Q: The target is a bacterial HicA family toxin from a type II toxin-antitoxin system, and the binder is an antibody Fv.

Target sequence: MLTPTQHTLDKLENLLKSAGYKVRYEKGNFKTGACLLQSSRMIVVNKFSNLESKVQAIAELIRQLEIDNEQLDDKQLAFLQQIRKTELQL

Starting design: VH: QVQLVQSGAEVKKPGASVKVSCKASGYNFRKSYIHWVRQAPGQGLEWMGWIDIFDGSTNYAQKVQGRVTMTADTSTSTAYMDLRSLRSDDTAVYYCARIRPHHGDEVWGQGTTVTVSS VL: DIVMTQTPLSLSVTPGQPASISCKSSQSLDSVLAVPGLYWYLQKPGQPPQLLIYEASKRASGVPDRFSGSGSGTDFTLKISRVEAEDVGIYYCMQYLRQLITFGQGTKVEIK

The two are predicted to dock like this:
């Protein structure tokens, strides 16, 4: 179960960075999502969403991404397995 | 060098079980997935499932669900595939493979021939 | 769940000529990144499969540049610009999406 705190958000961002993603926060009327920009793998987070929504959106993206376990350290990998097992309990 | 070395050929009667081993070396086995893929004579490749070595979780193909168990022993860097209630159409070469999502560096075992005949 | 359909199932090629293999999926293979989890393998006689292409278009290490992959969504193609004798074998497309794997039926490539 993911607790919607800034610490949890930081862990999600760090997991994505270790997996080769760049994370940007942007203002606008859009859903947080992933894109490919000039061969860079990007996660674009809606800056207007609240902390709970950010955590939920990024966790769902991570479940959909095919993250390679071997790019992560042990703590990150344990966290990833928690995310994969936690469906919609935020 | 990264290697997956499988156990030797098996001959079984219908109704028996077979357990194929896959010993890994040269990479961080405990963080990997091991996939099992089989190939009946003259047929294509058929995915059987994976095991996540880190937490022991598994996902099995529907066709073999209920008859297959995939396990691992991190102390020996060895994955196992146990197939029960064997039928003649389980006759195949069984491969283990380290397949990484979105990466170009994967390794296949040499294959283990399992023959099921009466 | 996802069915992968290859065409043709068999291909005879004059040495030095190009070859093209099609792979169609029953569902879109676009990931969240719009980078398909689509792979191409060559299985030479008596050998395990070897990876040629990953992410639809990226060559695996050591794979000659005469092999190229393209496509997105449901339609994918492997091209061999000039077929050589060592290219004989069975080619498989494979999808790897949401931790599930499905292979195409295979395309046997022979030299005339």
């Amino acid at each position: 179960m993911l607790t919607p705190t800034q610490h949890t958000l930081d862990k999600l961002e760090n997991l994505l960075k270790s997996a080769g993603y760049k994370v940007r926060y942007e203002k606008g009327n859009f859903k947080t999502g992933a894109c490919l920009l000039q061969s860079s793998r990007m996660i674009v987070v809606n800056k207007f969403s609240n902390l709970e929504s950010k955590v939920q959106a990024i966790a769902e993206l991570i479940r959909q991404l095919e993250i390679d376990n071997e790019q992560l350290d042990d703590k990150q990998l344990a966290f990833l397995q928690q995310i994969r097992k936690t469906e919609l309990q935020l | 060098q990264v290697q997956l070395v499988q156990s030797g050929a098996e001959v079984k009667k219908p109704g028996a079980s077979v357990k194929v081993s896959c010993k890994a070396s040269g990479y961080n086995f405990r963080k990997s997935y091991i996939h099992w893929v089989r190939q009946a004579p003259g047929q294509g490749l058929e995915w059987m499932g994976w095991i996540d070595i880190f937490d022991g979780s598994t996902n099995y193909a529907q066709k073999v669900q209920g008859r297959v168990t995939m396990t691992a022993d991190t102390s020996t860097s060895t994955a196992y595939m146990d197939l029960r209630s064997l039928r003649s159409d389980d006759t195949a070469v069984y491969y283990c493979a380290r397949i990484r999502p979105h990466h170009g560096d994967e390794v296949w075992g040499q294959g283990t021939t399992v023959t099921v005949s009466s | 769940d996802i069915v992968m359909t290859q065409t043709p199932l068999s291909l005879s090629v004059t040495p030095g000529q190009p070859a093209s293999i099609s792979c169609k999926s029953s569902q879109s293979l676009d990931s969240v990144l719009a980078v398909p989890g689509l792979y191409w393998y060559l299985q030479k006689p008596g050998q395990p499969p070897q990876l040629l292409i990953y992410e639809a278009s990226k060559r695996a290490s050591g794979v000659p540049d005469r092999f190229s992959g393209s496509g997105s969504g449901t339609d994918f193609t492997l091209k061999i610009s000039r077929v050589e004798a060592e290219d004989v074998g069975i080619y498989y497309c494979m999808q790897y999406l949401r931790q599930l794997i499905t292979f195409g039926q295979g395309t046997k490539v022979e030299i005339k």

How does this design sit on the target?

A: The heavy loops cover target Glu66 to Arg84, with heavy Arg100, Arg98 and Arg30 forming salt bridges to target Asp68, Glu70 and Asp74, respectively. The first light loop lies against target Ala34, Leu36 and Leu65, and light Glu55 pairs with target Arg41. Numbering is sequential along each chain. All structures and outcomes here are computed, not measured.

Q: What does threonine in place of light Ile101 do? The isoleucine has no lasting contact with the target.

A: The candidate ranks better and becomes the parent sequence. Threonine makes no steady contact either, but heavy His102, light Tyr96 and light Arg98 gain contacts with target Glu66, suggesting an indirect effect on how the loops settle.

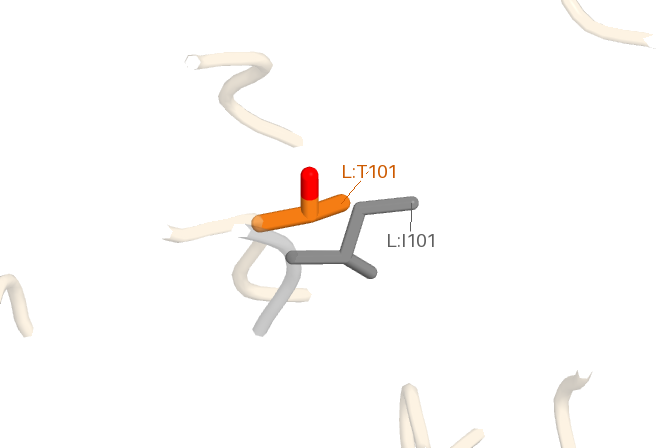
Threonine (orange) in place of light Ile101 (gray), with no target residue (blue in other close-ups) near enough to draw. The close-ups each come from a single predicted structure, whose polar contacts are dashed; the text goes by what most predictions agree on, which may be fewer bonds.

Q: And threonine in place of heavy His103, which hydrogen-bonds to target Asp68 and rests against it and Gln71?

A: The modelled interaction gets stronger, and the substitution is kept. Threonine only grazes target Asp68, so its contacts do not explain the gain.

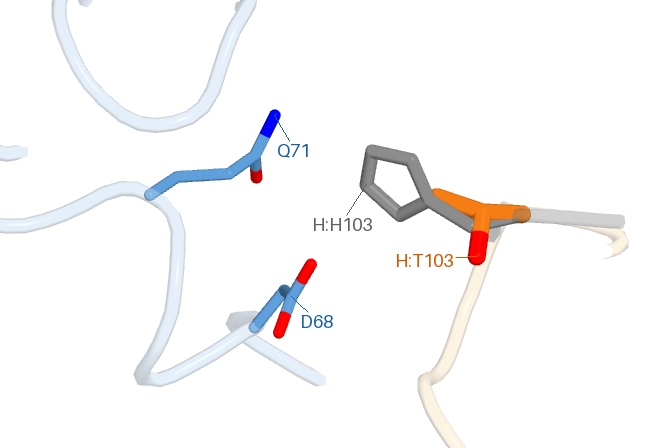
Threonine in place of heavy His103, beside target Asp68 and Gln71.

Q: Consider asparagine in place of heavy Asp52, with leucines in place of light Pro36 and Tyr96. The aspartate hydrogen-bonds to target Asn69 and Gln81 and pairs with Arg84, the proline has no steady contact, and the tyrosine touches target Glu66.

A: Together they rank better, and all three join the parent sequence. Heavy Asn52 keeps only the bond to target Asn69, light Leu96 still touches target Glu66, and light Leu36 reaches target Leu36 and Arg41. Heavy Lys31 gains a backbone bond to target Asn69 but loses its salt bridge, heavy His102 bonds to target Tyr21, and heavy Phe54 loses some packing. The new nonpolar contact may contribute, but no substitution can be credited alone.

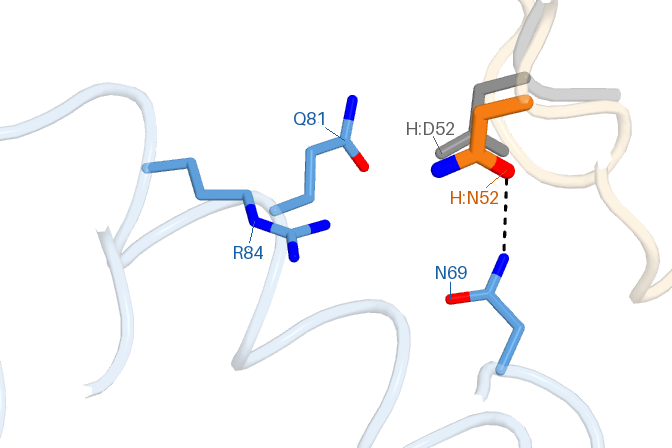
Asparagine in place of heavy Asp52, with target Asn69, Gln81 and Arg84.

Q: Heavy Phe54 lies against target Leu77. What about tyrosine in its place?

A: The ranking hardly moves, so phenylalanine stays. Tyrosine meets the same helical leucine, and its hydroxyl appears to add nothing.

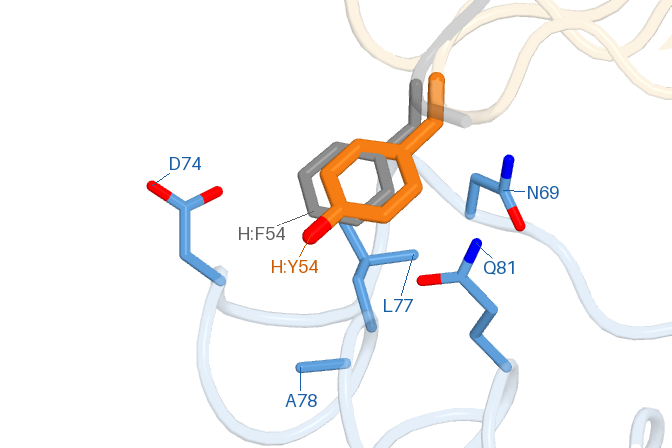
Tyrosine in place of heavy Phe54, near target Leu77, Ala78 and Gln81.

Q: How does histidine fare in place of heavy Asn52, which hydrogen-bonds to target Asn69?

A: It is expected to hurt. Histidine keeps that bond and adds packing, but heavy Lys31 loses its backbone bond to target Asn69, and light Arg98 its packing against target Glu66. The larger ring may displace its neighbours.

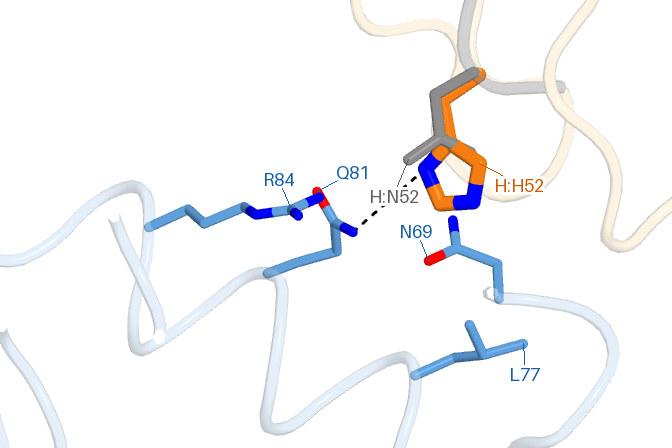
Histidine in place of heavy Asn52, among target Asn69, Leu77, Gln81 and Arg84.

Q: What about lysine in place of heavy His102? The histidine touches target Tyr21 and Arg41 and hydrogen-bonds to Tyr21 and the Glu66 backbone.

A: This candidate ranks worse. Lysine contacts only target Arg41, through packing and a backbone bond. It probably cannot reproduce the ring's hydrogen bonds, and it brings positive charge near an arginine.

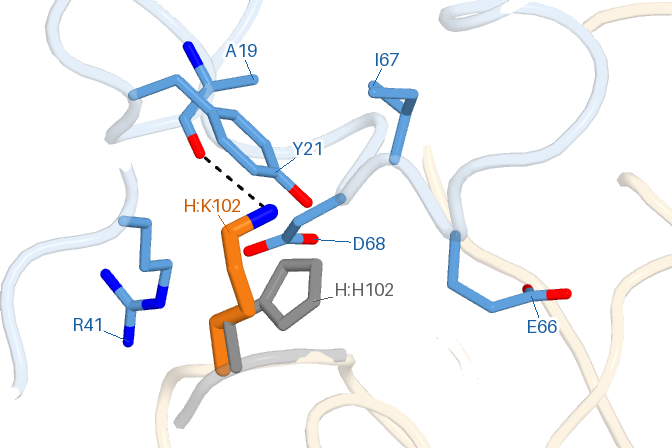
Lysine in place of heavy His102, near target Tyr21, Arg41 and Glu66.

Q: Light Leu97 just brushes target Glu66. What happens with isoleucine in its place?

A: The prediction is essentially unchanged, and leucine stays. Isoleucine is equally peripheral. Light Gln99 gains a backbone bond to target Glu66 while light Val32 and Arg98 lose some packing, shifts that may cancel.

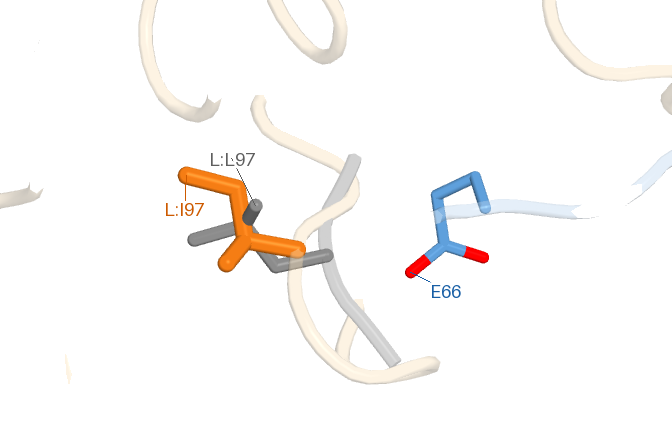
Isoleucine in place of light Leu97, beside target Glu66.

Q: Take histidine in place of heavy Arg30, serine in place of heavy Asp55 and tryptophan in place of light Val32. The originals respectively pair with target Asp74, touch Gln81 and cover Ala34 to Leu36.

A: The modelled interaction gets weaker. Histidine trades the salt bridge for a hydrogen bond, and serine still touches target Gln81. Tryptophan bonds to the target Ala34 backbone and exchanges target Leu36 for Leu65, which light Leu33 loses. Lost charge pairing or crowding could be responsible.

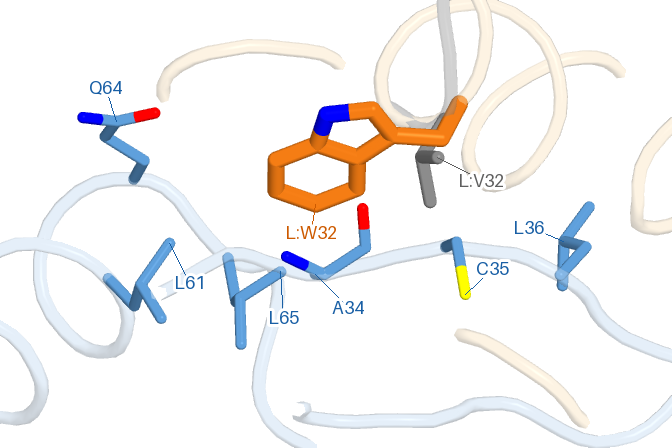
Tryptophan in place of light Val32, near target Ala34, Cys35, Leu36 and Leu65.

Q: And aspartate in place of heavy Arg100, which lies along target Asp68 and Glu70 and forms a salt bridge with Asp68?

A: It ranks far worse. The binder cannot be placed reliably, so its contacts are unknown. Repulsion from the two target carboxylates is a likely cause.

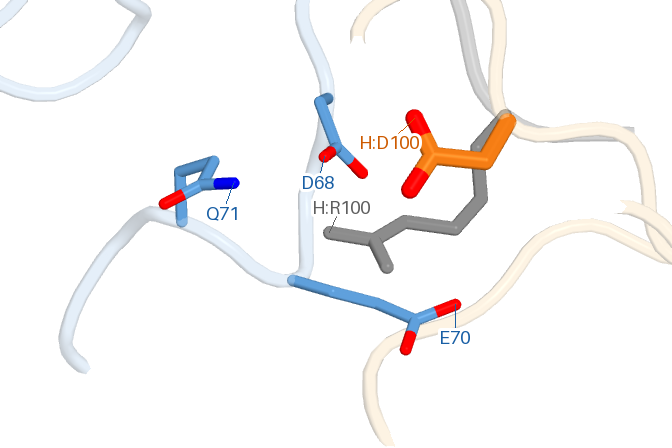
Aspartate in place of heavy Arg100, overlaid on the parent's pose near target Asp68, Glu70 and Gln71.

Q: Heavy Pro101 sits against target Glu66, Ile67 and Asp68. How does arginine do in its place?

A: The substitution is expected to hurt. Arginine gains a salt bridge to target Glu66 but loses Ile67, while heavy Ser32 picks up target Glu70. Proline's rigid shape may matter more than another charge pair.

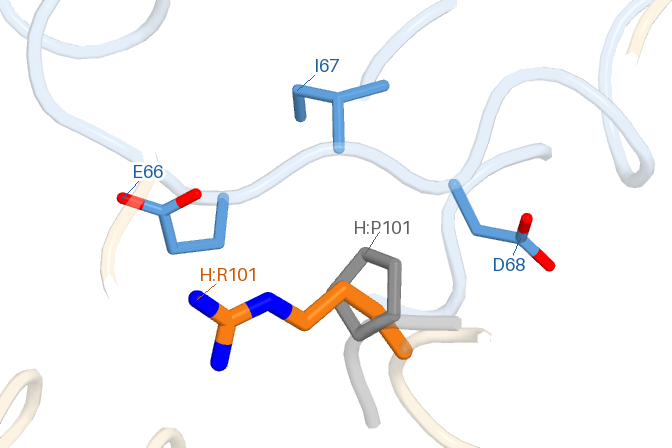
Arginine in place of heavy Pro101, with target Glu66, Ile67 and Asp68.

Q: What of lysine in place of heavy Arg100, tryptophan in place of light Leu33 and aspartate in place of light Lys58? The arginine pairs with target Asp68, the leucine touches target Gln64 and Leu65, and light Lys58 bonds to the target Ser39 backbone, near Arg41.

A: The modelled interaction gets much weaker. Heavy Lys100 pairs with both target Asp68 and Glu70, tryptophan meets target Ala34 and Leu65, and light Asp58 has no lasting contact. Losing arginine's broad, flat tip or the bond to target Ser39 might matter, as might tryptophan's bulk.

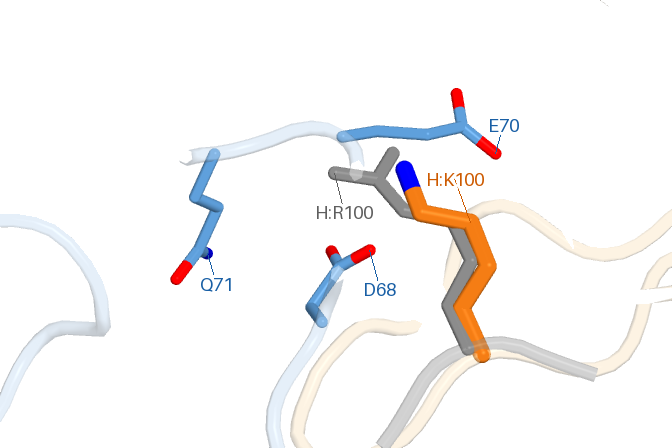
Lysine in place of heavy Arg100, facing target Asp68, Glu70 and Gln71.

Q: And serine in place of heavy Thr103, which grazes target Asp68?

A: It ranks about level, so threonine remains. Serine has no steady contact, suggesting that the faint one counts for little.

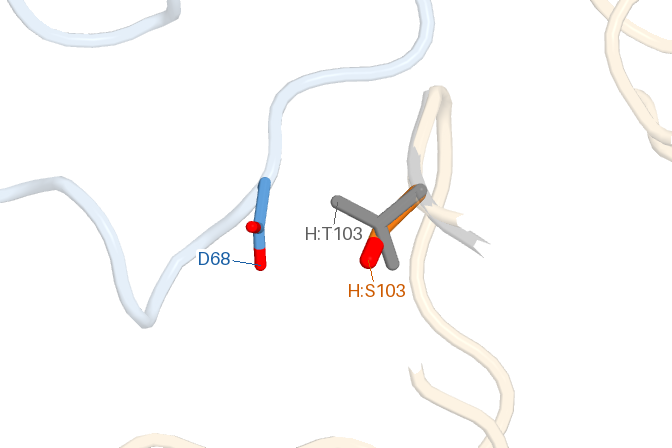
Serine in place of heavy Thr103, near target Asp68.

Q: What does lysine do in place of light Leu97, which skims target Glu66?

A: It makes no appreciable difference to the ranking and is not adopted. Lysine also only skims that glutamate, apparently too poorly placed for a salt bridge.

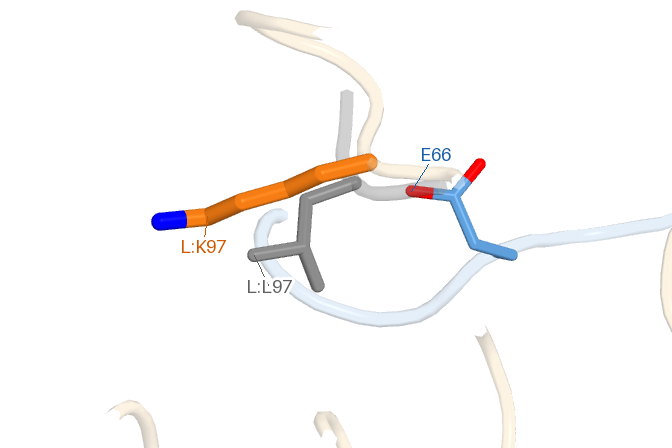
Lysine in place of light Leu97, beside target Glu66.

Q: Consider tyrosine in place of heavy Asn52, isoleucine in place of light Val32 and lysine in place of light Glu55. The originals respectively bond to target Asn69, cover Ala34 to Leu36 and pair with Arg41.

A: The candidate ranks far worse, with no trustworthy placement on the target. Lysine could repel target Arg41 and tyrosine could crowd target Asn69, but the effects cannot be separated.

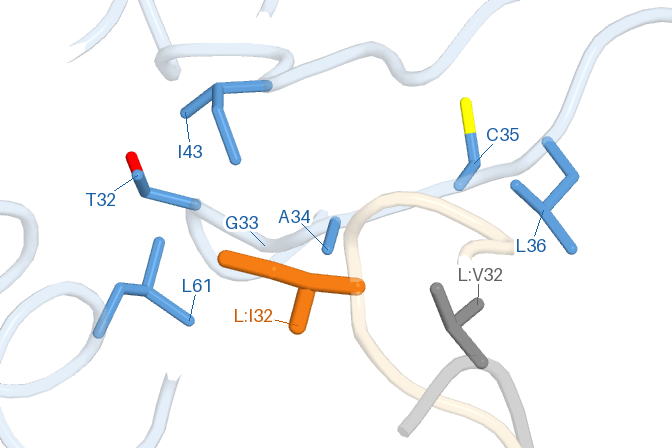
Isoleucine in place of light Val32, overlaid on the parent's pose near target Ala34, Cys35 and Leu36.

Q: How about leucines in place of heavy Phe54 and light Lys58, with lysine in place of heavy Arg100? The originals contact target Leu77, Ser39, and Asp68 with Glu70, respectively.

A: This combination is expected to hurt greatly. Heavy Leu54 still meets target Leu77 and heavy Lys100 pairs with both acids, but light Leu58 loses contact and heavy Tyr33 leaves target Asn69. Both candidates with heavy Lys100 also lack light Lys58, so either change is suspect.

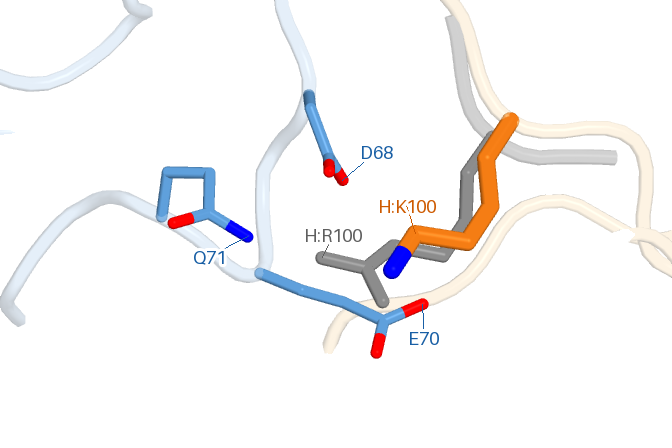
Lysine in place of heavy Arg100, with target Asp68, Glu70 and Gln71.

Q: What follows from tyrosine in place of heavy Phe54, proline in place of light Val35 and lysine in place of light Arg98? The first two originals touch target Leu77 and Leu36, respectively. The arginine lies across target Leu65, Glu66 and Arg84, its backbone bonded to Glu66.

A: The modelled interaction gets far weaker. Tyrosine keeps target Leu77, proline meets target Arg41 instead, and lysine scarcely reaches target Glu66. Contacts elsewhere with target Tyr21, Ala34 and Asn69 are lost too. Since the tyrosine alone is neutral, the light substitutions are the likelier cause.

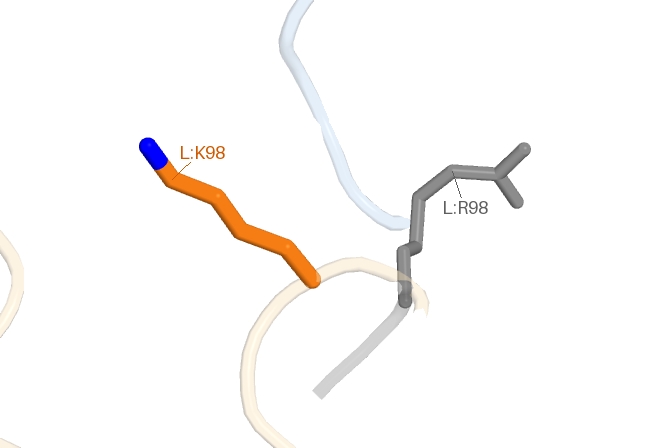
Lysine in place of light Arg98, with the parent overlaid on the new pose and no target residue near enough to draw.

Q: And isoleucine in place of heavy Asn52, the hydrogen-bond partner of target Asn69?

A: It ranks worse. Isoleucine only brushes target Asn69 and Arg84, and heavy Lys31 loses its backbone bond to that asparagine, although heavy Asp55 gains a bond to target Gln81. Taken with histidine, this suggests a site suited to a compact polar side chain.

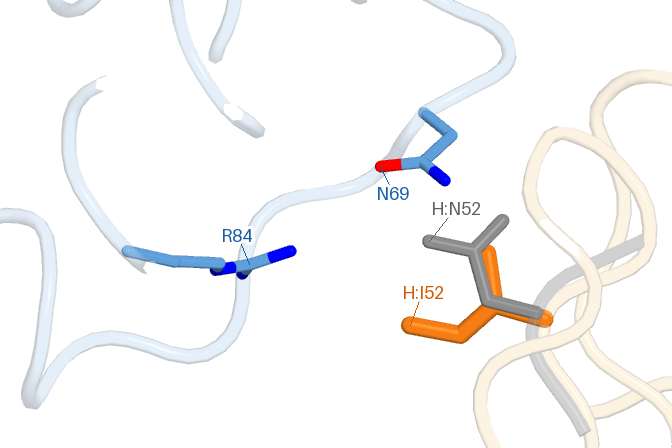
Isoleucine in place of heavy Asn52, beside target Asn69 and Arg84.

Q: What about threonine in place of heavy Tyr27, isoleucine in place of heavy Ser32 and glycine in place of heavy Asp55? The first two originals graze target Glu70, and the aspartate touches target Gln81.

A: The ranking is about the same, and the parent sequence stands. Isoleucine rests against target Glu70, which threonine grazes and heavy Arg100 now pairs with. Glycine hardly reaches target Gln81, and heavy Lys31 loses its backbone bond to target Asn69. Gains and losses may balance.

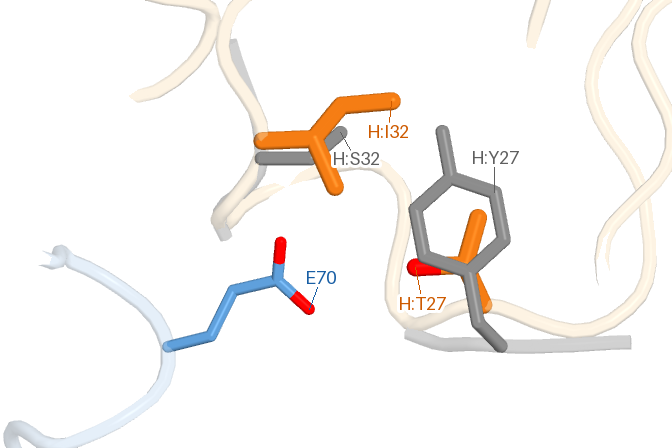
Isoleucine in place of heavy Ser32 and threonine in place of heavy Tyr27, near target Glu70.

Q: Which design ranks best overall?

A: The one carrying heavy Asn52 and Thr103 with light Leu36, Leu96 and Thr101. It ranks far better than the start, and its interface is predicted with confidence.

Final design: VH: QVQLVQSGAEVKKPGASVKVSCKASGYNFRKSYIHWVRQAPGQGLEWMGWINIFDGSTNYAQKVQGRVTMTADTSTSTAYMDLRSLRSDDTAVYYCARIRPHTGDEVWGQGTTVTVSS VL: DIVMTQTPLSLSVTPGQPASISCKSSQSLDSVLAVLGLYWYLQKPGQPPQLLIYEASKRASGVPDRFSGSGSGTDFTLKISRVEAEDVGIYYCMQLLRQLTTFGQGTKVEIK

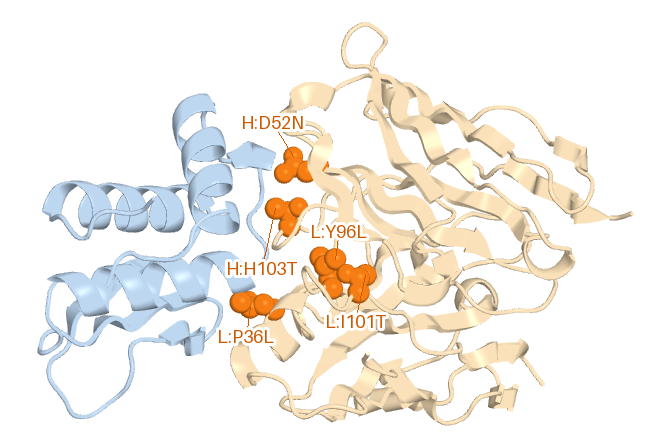
The final complex, with the target pale blue, the binder pale orange and side chains that differ from the start as orange spheres.

Q: What does this target want from a binder?

A: The predictions favor arginines facing target Asp68, Glu70 and Asp74, with the clearest evidence for heavy Arg100. Beside it, they favor rigid heavy Pro101 and the hydrogen-bonding ring of heavy His102, while target Asn69 suits a small polar partner such as heavy Asn52. On the light side, the favored design sets aliphatic Val32, Leu33, Val35 and Leu36 against the patch around target Leu36 and Leu65. It also retains light Glu55, Lys58 and Arg98, although all this light-chain evidence comes from combined substitutions.

There is room for either phenylalanine or tyrosine at heavy position 54, threonine or serine at heavy 103, and varied side chains at light 97. The predictions argue against an acid at heavy 100, bulky or nonpolar residues at heavy 52, and positive charge added at the expense of a close fit, as at heavy 101 and 102.